Mutating a minibinder against an Auxiliary Activities Family 9 protein

The binder covers a largely hydrophobic surface of strands and adjoining loops on its target, an Auxiliary Activities Family 9 protein from Polyporaceae. This 66-residue minibinder slots its own strand between two target strands, hydrogen-bonding to both backbones, and rests two helices alongside. All structures and outcomes here are computed predictions, not measurements.

Target sequence: MKCFAAIASVASFASLAAAQGVLMLSPPPESTFAPGDKFVVDVDRPDPNATCDGIDSSLEIGTVLYAGPYTPQIRPGGDDLFQNFTVEVPTDFPAGAAVLSVAHFFLDGARAWPVLQVLNETVHITQ

Starting binder: MTEKEFKEKKAAVFEKMKKIKSSKEFMELAEEILGLFSDYYEEHGFSPDDEIVAISILPKGKKFPN

Computed backbone of the complex, before any changes:
Amino acid sequence: MKCFAAIASVASFASLAAAQGVLMLSPPPESTFAPGDKFVVDVDRPDPNATCDGIDSSLEIGTVLYAGPYTPQIRPGGDDLFQNFTVEVPTDFPAGAAVLSVAHFFLDGARAWPVLQVLNETVHITQ
Amino acid sequence: MTEKEFKEKKAAVFEKMKKIKSSKEFMELAEEILGLFSDYYEEHGFSPDDEIVAISILPKGKKFPN
């Protein structure tokens, strides 16, 4: 209940907390990669009202490509904050559809309450 | 706790995050690390702006949503 309830409330807090929620702007959904390909994940903090998707206990995270700080910077020529992550498709990854996930963990600035936001999109692995 | 201890505990949670295979384990580790941040903030009187991202990929056809 804690993280799920906090996520349900965060839609309001995201607008107050300078939109602490994020979007996955890149890669585009349904992008195609090969095993061993390096690609960029653009984790964007938009100006308004990003919404956490909530906790899904049935979600399987899979192979972790990155885990670490999110320290976004102002996008050149824009108002949004972003950080690009260059990651690699595991060389032994099976061909077919795959789910690319971004999990974003932060403290709600008003109450120091932990929040988890999860973003998913489908990509396709060749071979 | 000291800054050294904080950094060591933070790194340990990140290593565990690399090995997890479920949202539930992710959530448990996320609560652990964010609790660590909150405890450090209370002791040191400032709010860390530390945010964490984990990026992962899973073959579709296993038990997970789109």

Each variant mutates the current lead, initially the starting binder, and its mutations are kept only if it takes over.

Binder Lys21 has no stable contact, and Ile52 meets target Phe105. Before I order K21N+I52M, is it predicted to hurt binding? No, it is essentially neutral. Met52 also reaches target Gly68 and Pro69, while Asn21 only grazes the surface, apparently adding little.

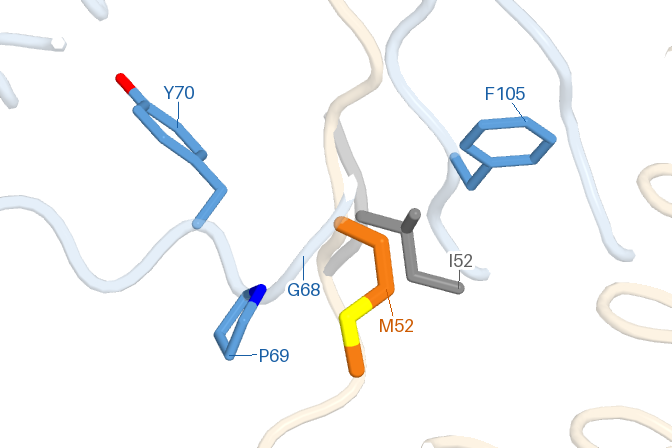
I52M with target Gly68, Pro69 and Phe105, showing the old side chain in gray, the new in orange and the target in blue. Dashes in these pictures mark polar contacts in a single prediction; the text follows the consensus of the predictions, so the two can differ.

Neither Lys21 nor Asn66 of the binder holds a steady contact. Is it true that K21E+N66H and the current lead should bind about equally? True, the predictions are similar. Neither replacement engages the target, which probably explains the tie.

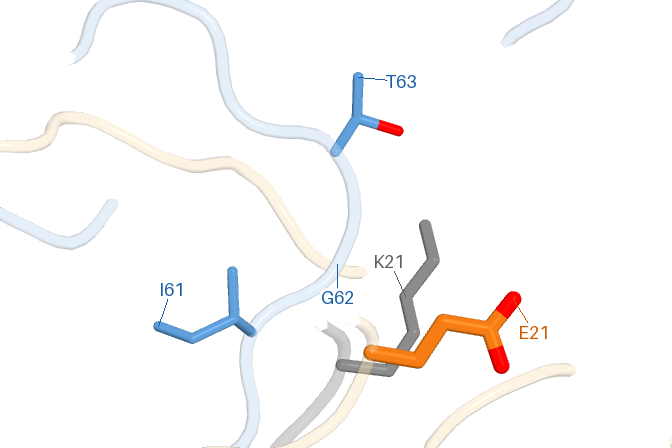
K21E with target Ile61, Gly62 and Thr63.

Binder Ala54 bonds to the backbone of target Ala103, and binder Leu58 lies against target Glu60 and Gly62. True or false: A54V+L58S weakens binding? False; predicted binding barely shifts. Val54 gains target Val64, Ala67 and Phe105, while Ser58 keeps only its backbone bond to target Val99. Gain and loss may cancel.

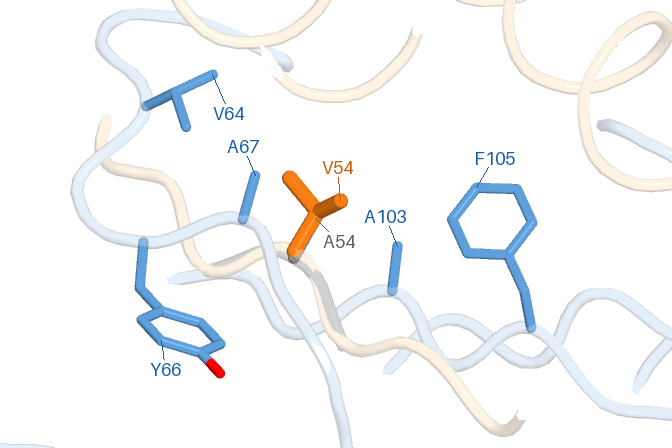
A54V with target Val64, Ala67 and Phe105.

Binder Ser38 brushes target Leu107 and Ala112, and binder Leu58 meets target Glu60 and Gly62. If I need something at least as good as the current lead, does S38A+L58V qualify? Yes, it is predicted to match it. Ala38 stays marginal, and Val58 retains target Gly62 and its backbone bond, so leucine's length seems dispensable.

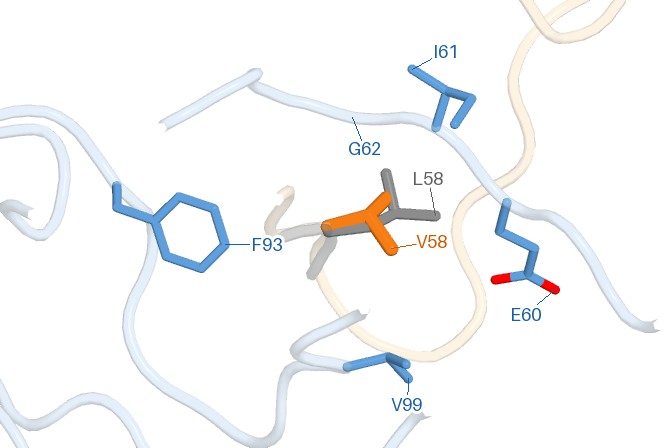
L58V with target Glu60, Gly62 and Val99.

Binder Pro59 rests on target Phe93 and Pro94, and binder Phe64 skims target Glu60. Would P59I+F64A compromise the hold? Unlikely; the modelled hold stays about the same. Ile59 covers the same hydrophobic pair, and Ala64 gives up only a faint contact.

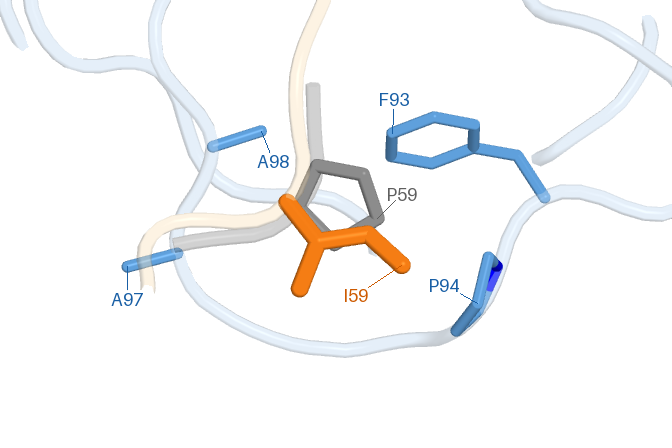
P59I with target Phe93 and Pro94.

Binder Phe37 touches target Leu107, and binder Ile55 sits among target Val41, Tyr66 and Phe85. Before F37S+I55Y goes on my order sheet, does it hurt? Yes, predicted binding suffers. Ser37 loses contact, while Tyr55 adds target Val43 and Val102. Lost hydrophobic cover or a crowded pocket could be responsible.

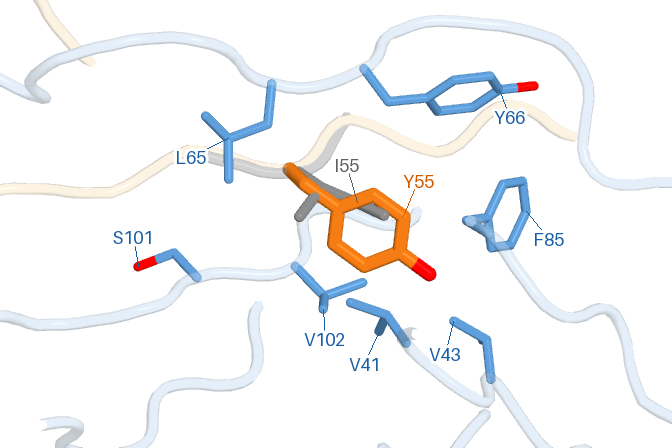
I55Y with target Val41, Val43, Tyr66, Phe85 and Val102.

Binder Ile33 has no stable contact, while Val53 meets target Tyr66, Tyr70 and Phe85. Is it true that I33L+V53I binds about as well as the current lead? False; it is predicted to bind better and takes over. Ile53 also reaches target Val102 and His104, while Leu33 stays off the target. The extra methyl group at 53 plausibly fills the pocket better, though neither mutation is tested alone.

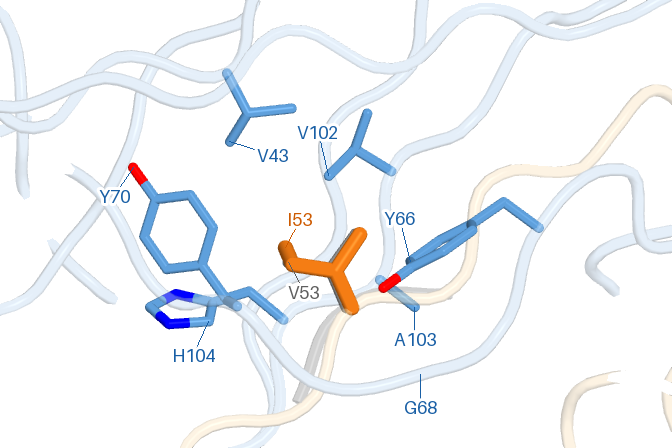
V53I with target Tyr66, Tyr70, Val102 and His104.

Binder Lys18 grazes target Ala67, and binder Ile53 fills the pocket by target Tyr66 and Tyr70. True or false: K18W+I53F makes a weaker binder? True, as modelled. Trp18 spreads along target Val64 to Ala67, and Phe53 adds target Val22 and Val43, but binder Lys21 loses the backbone bond it now makes to target Val64. The rings may be too bulky to fit without displacing their neighbors.

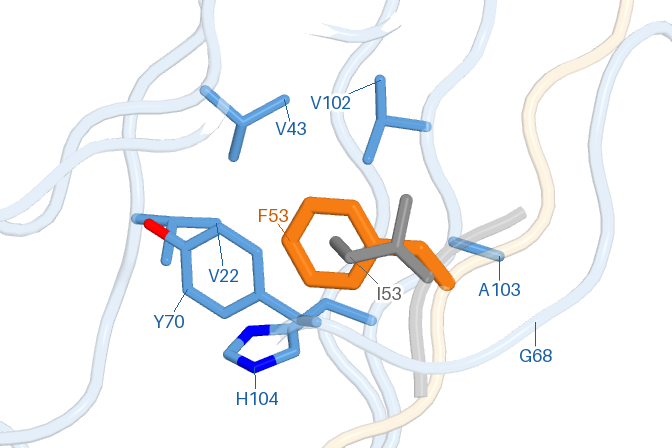
I53F with target Val22, Val43, Tyr70 and His104.

Binder Ala54 makes only its backbone bond, while Lys60 lies along target Ala97 to Val99 and hydrogen-bonds to target Thr122. Does A54M+K60E at least equal the current lead? No, it is predicted to fall short. Met54 gains target Ile61 and Val64, but Glu60 retains only target Ala97. Losing lysine's reach and hydrogen bond may be the cost, or methionine may be too long.

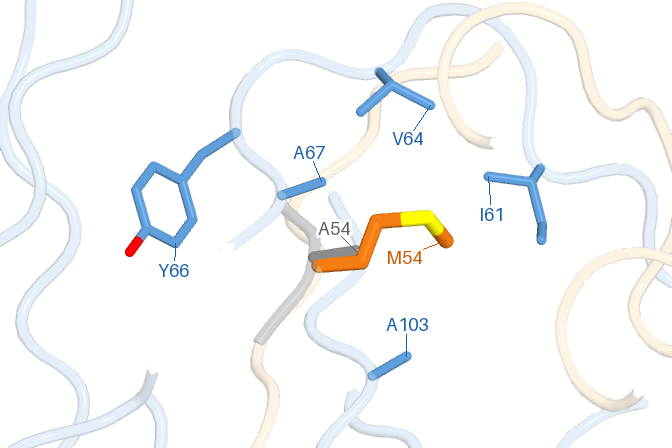
A54M with target Ile61, Val64 and Ala103.

Binder Ile20 touches target Ala67, and binder Phe37 touches target Leu107. Would I20W+F37I compromise the hold? Yes, the computed hold weakens. Trp20 lies instead against target Ile61, Gly62 and Val64, while Ile37 keeps the same partner. Contacts along the binder's first helix shift, perhaps to accommodate the tryptophan.

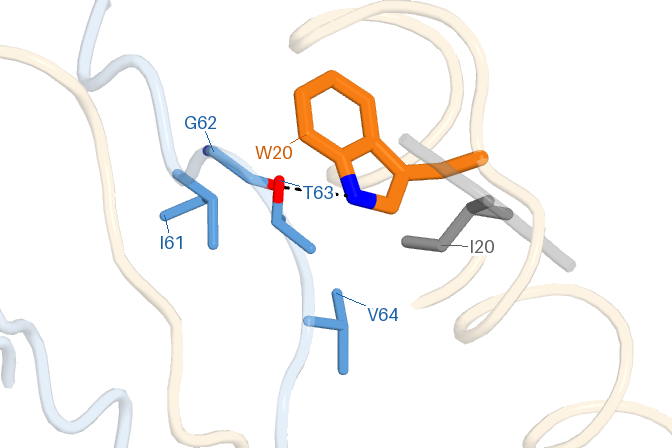
I20W with target Ile61, Gly62 and Val64, the old binder overlaid on the new pose.

Binder Leu34 meets target Phe105 and Pro114, and binder Ile55 meets target Val41, Tyr66, Phe85 and Val87. Before ordering L34V+I55M, should I expect it to hurt? Yes, predicted binding suffers. Val34 adds target Leu107, while Met55 loses target Val87. Flexible methionine may suit the strand less well than branched isoleucine.

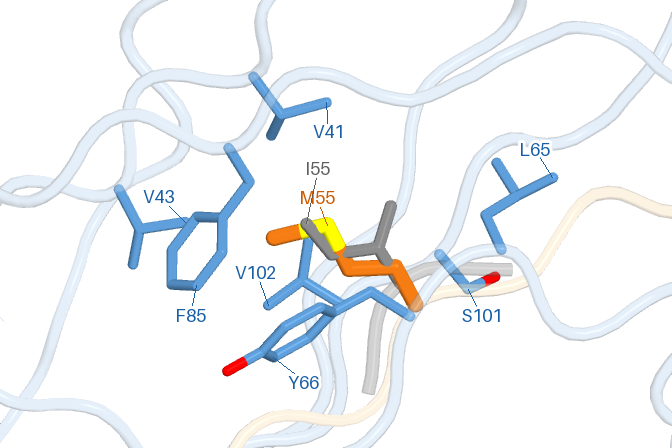
I55M with target Val41, Tyr66 and Phe85.

Binder Lys21 bonds to the backbone of target Val64, and binder Leu58 rests on target Glu60 and Gly62. Is it true that K21H+L58R and the current lead bind about equally? False; the variant is predicted to bind worse. His21 loses that bond, although Arg58 gains one to the backbone of target Glu60. Both positions tolerate other changes in earlier variants, so the cause is unclear.

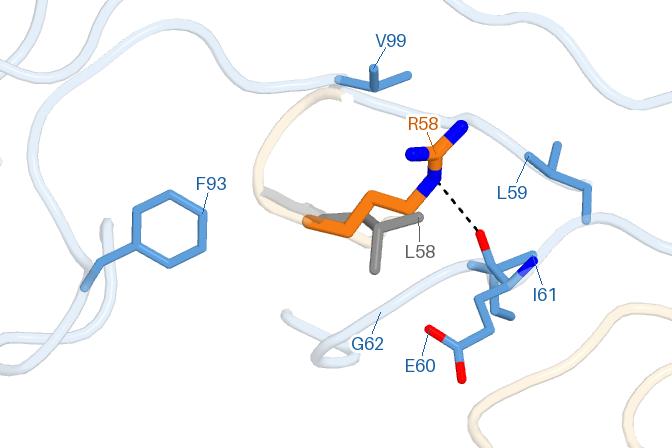
L58R with target Glu60, Gly62 and Val99.

Binder Met17 leans on target Ala67, which binder Lys18 only brushes. True or false: M17L+K18Y weakens binding? False; predicted binding strengthens, and this becomes the current lead. Leu17 covers target Ala67 and Gly68, and Tyr18 covers target Gly68 and Pro69. These small residues probably offer a good shelf for leucine and a flat ring, though the credit cannot be divided.

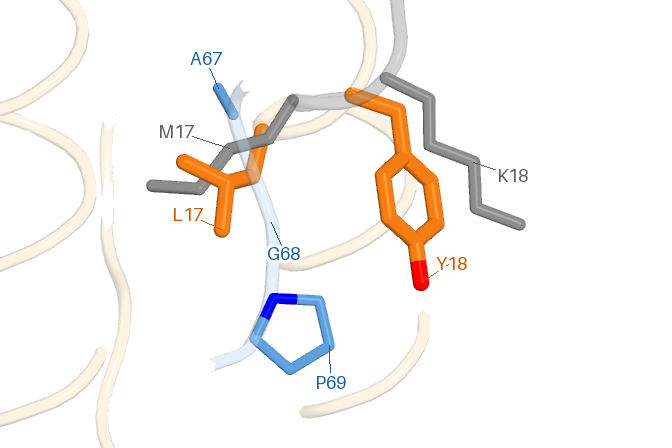
M17L+K18Y with target Ala67, Gly68 and Pro69.

Binder Ser22 skims target Ile61 and Val64, while binder Ile53 nestles among target Val43, Tyr66, Tyr70, Val102 and His104. Does S22M+I53T clear the bar set by the current lead? No, it is predicted to fall far short. The binder cannot be placed reliably, so its new contacts are unknown. A polar hydroxyl in a mostly hydrophobic pocket is a plausible cause, but Met22 may contribute.

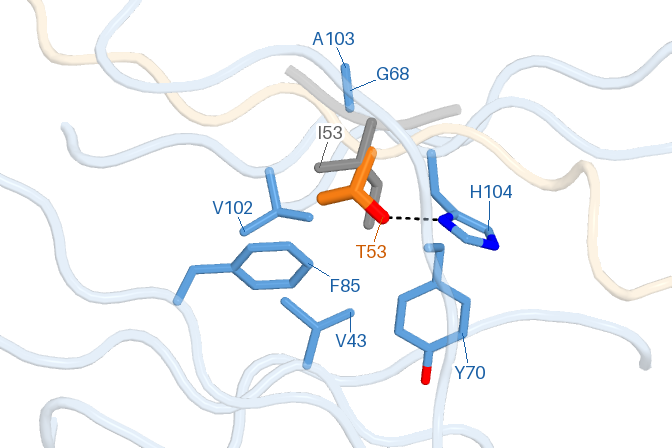
I53T with target Val43, Tyr70, Val102 and His104.

Binder Ile52 touches target Gly68 and Phe105, and binder Ala54 bonds to target Ala103. Would I52A+A54Q compromise the hold? Yes, the predicted loss is large. Both backbone bonds survive, but Ala52 loses its packing, Gln54 meets target Val64, and binder Leu17 leaves its shelf. Glutamine may be too large and polar for this spot.

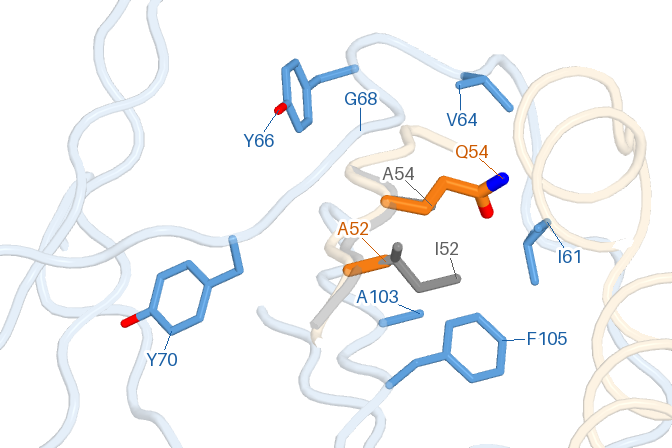
I52A+A54Q with target Val64, Gly68, Ala103 and Phe105.

Binder Glu51 forms a salt bridge with target Arg45 and hydrogen bonds with target Tyr70 and His104, while binder Ile55 pairs with the backbone of target Leu65 and Tyr66. Before I order E51T+I55W, does it hurt? Yes, predicted binding suffers greatly. Thr51 makes only glancing contacts, and Trp55 loses its backbone bonds and moves to target Ser101 and Val102. Two anchors appear to fail together.

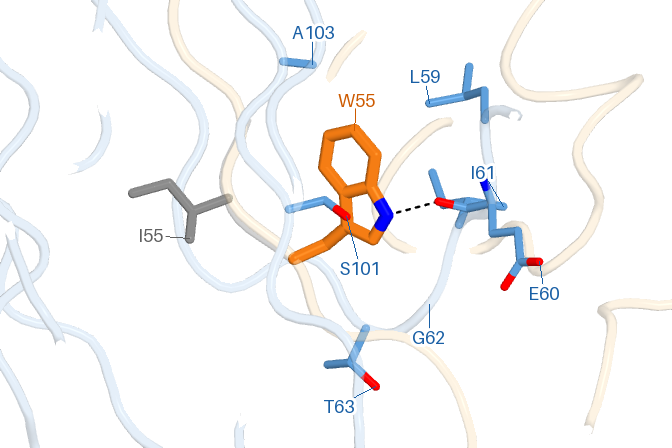
I55W with target Ile61, Thr63, Ser101 and Ala103.

Binder Asp50 has no stable contact, and Ile52 touches target Gly68 and Phe105. Is it true that D50L+I52A and the current lead bind about equally? False; the variant is predicted to bind far better and takes over. Leu50 reaches target Leu107, Ala52 still holds target Phe105, and the first helix's contacts shift. Replacing a charge with a hydrophobic contact probably helps. Since I52A also appears in the much poorer I52A+A54Q, the partner mutations likely make the difference.

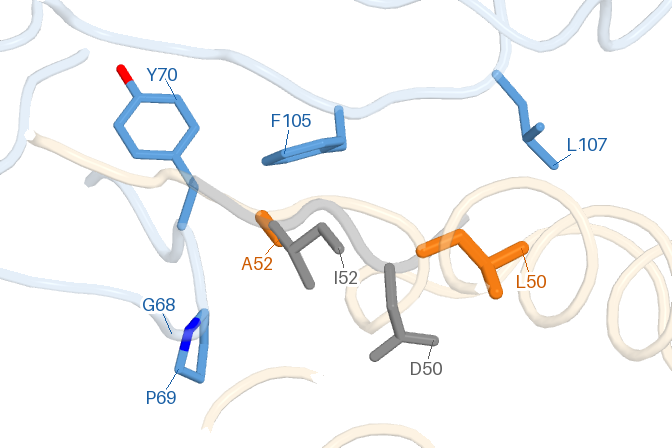
D50L+I52A with target Gly68, Phe105 and Leu107.

The best design overall carries M17L+K18Y+I33L+D50L+I52A+V53I. Its modelled interface is confident, and it is predicted to bind far better than the start.

Final binder: MTEKEFKEKKAAVFEKLYKIKSSKEFMELAEELLGLFSDYYEEHGFSPDLEAIAISILPKGKKFPN

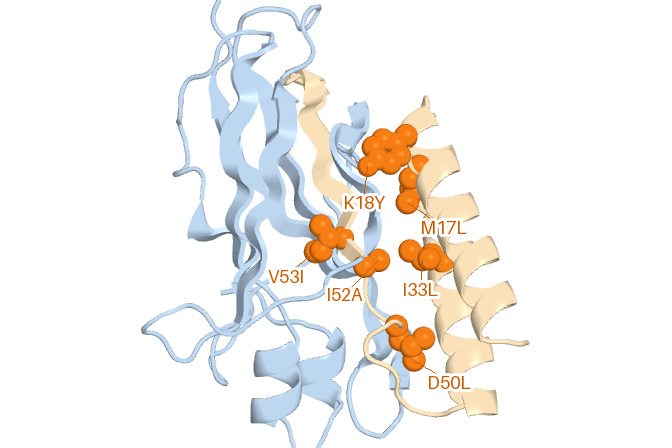
The final complex, with the target in pale blue, the binder in pale orange and side chains that differ from the start as orange spheres.

What does this target want from a binder? Mutations come in pairs here, so individual preferences are inferences. The predictions favor a strand bonded along both edges, with binder Glu51 facing target Arg45, isoleucines at 53 and 55 in the hydrophobic pockets around target Tyr66, a small residue at 54, and binder Lys60 reaching target Thr122. Around the strand, they favor binder Leu17 and Tyr18 by target Ala67, and hydrophobic cover from binder Leu34, Phe37 and Leu50 over target Phe105 and Leu107. Binder positions 52 and 59 allow some variety. The predictions disfavor aromatic rings at 53 or 55, methionine at 55, a polar residue at 53, long side chains at 54, and giving up the polar contacts at 51 and 60.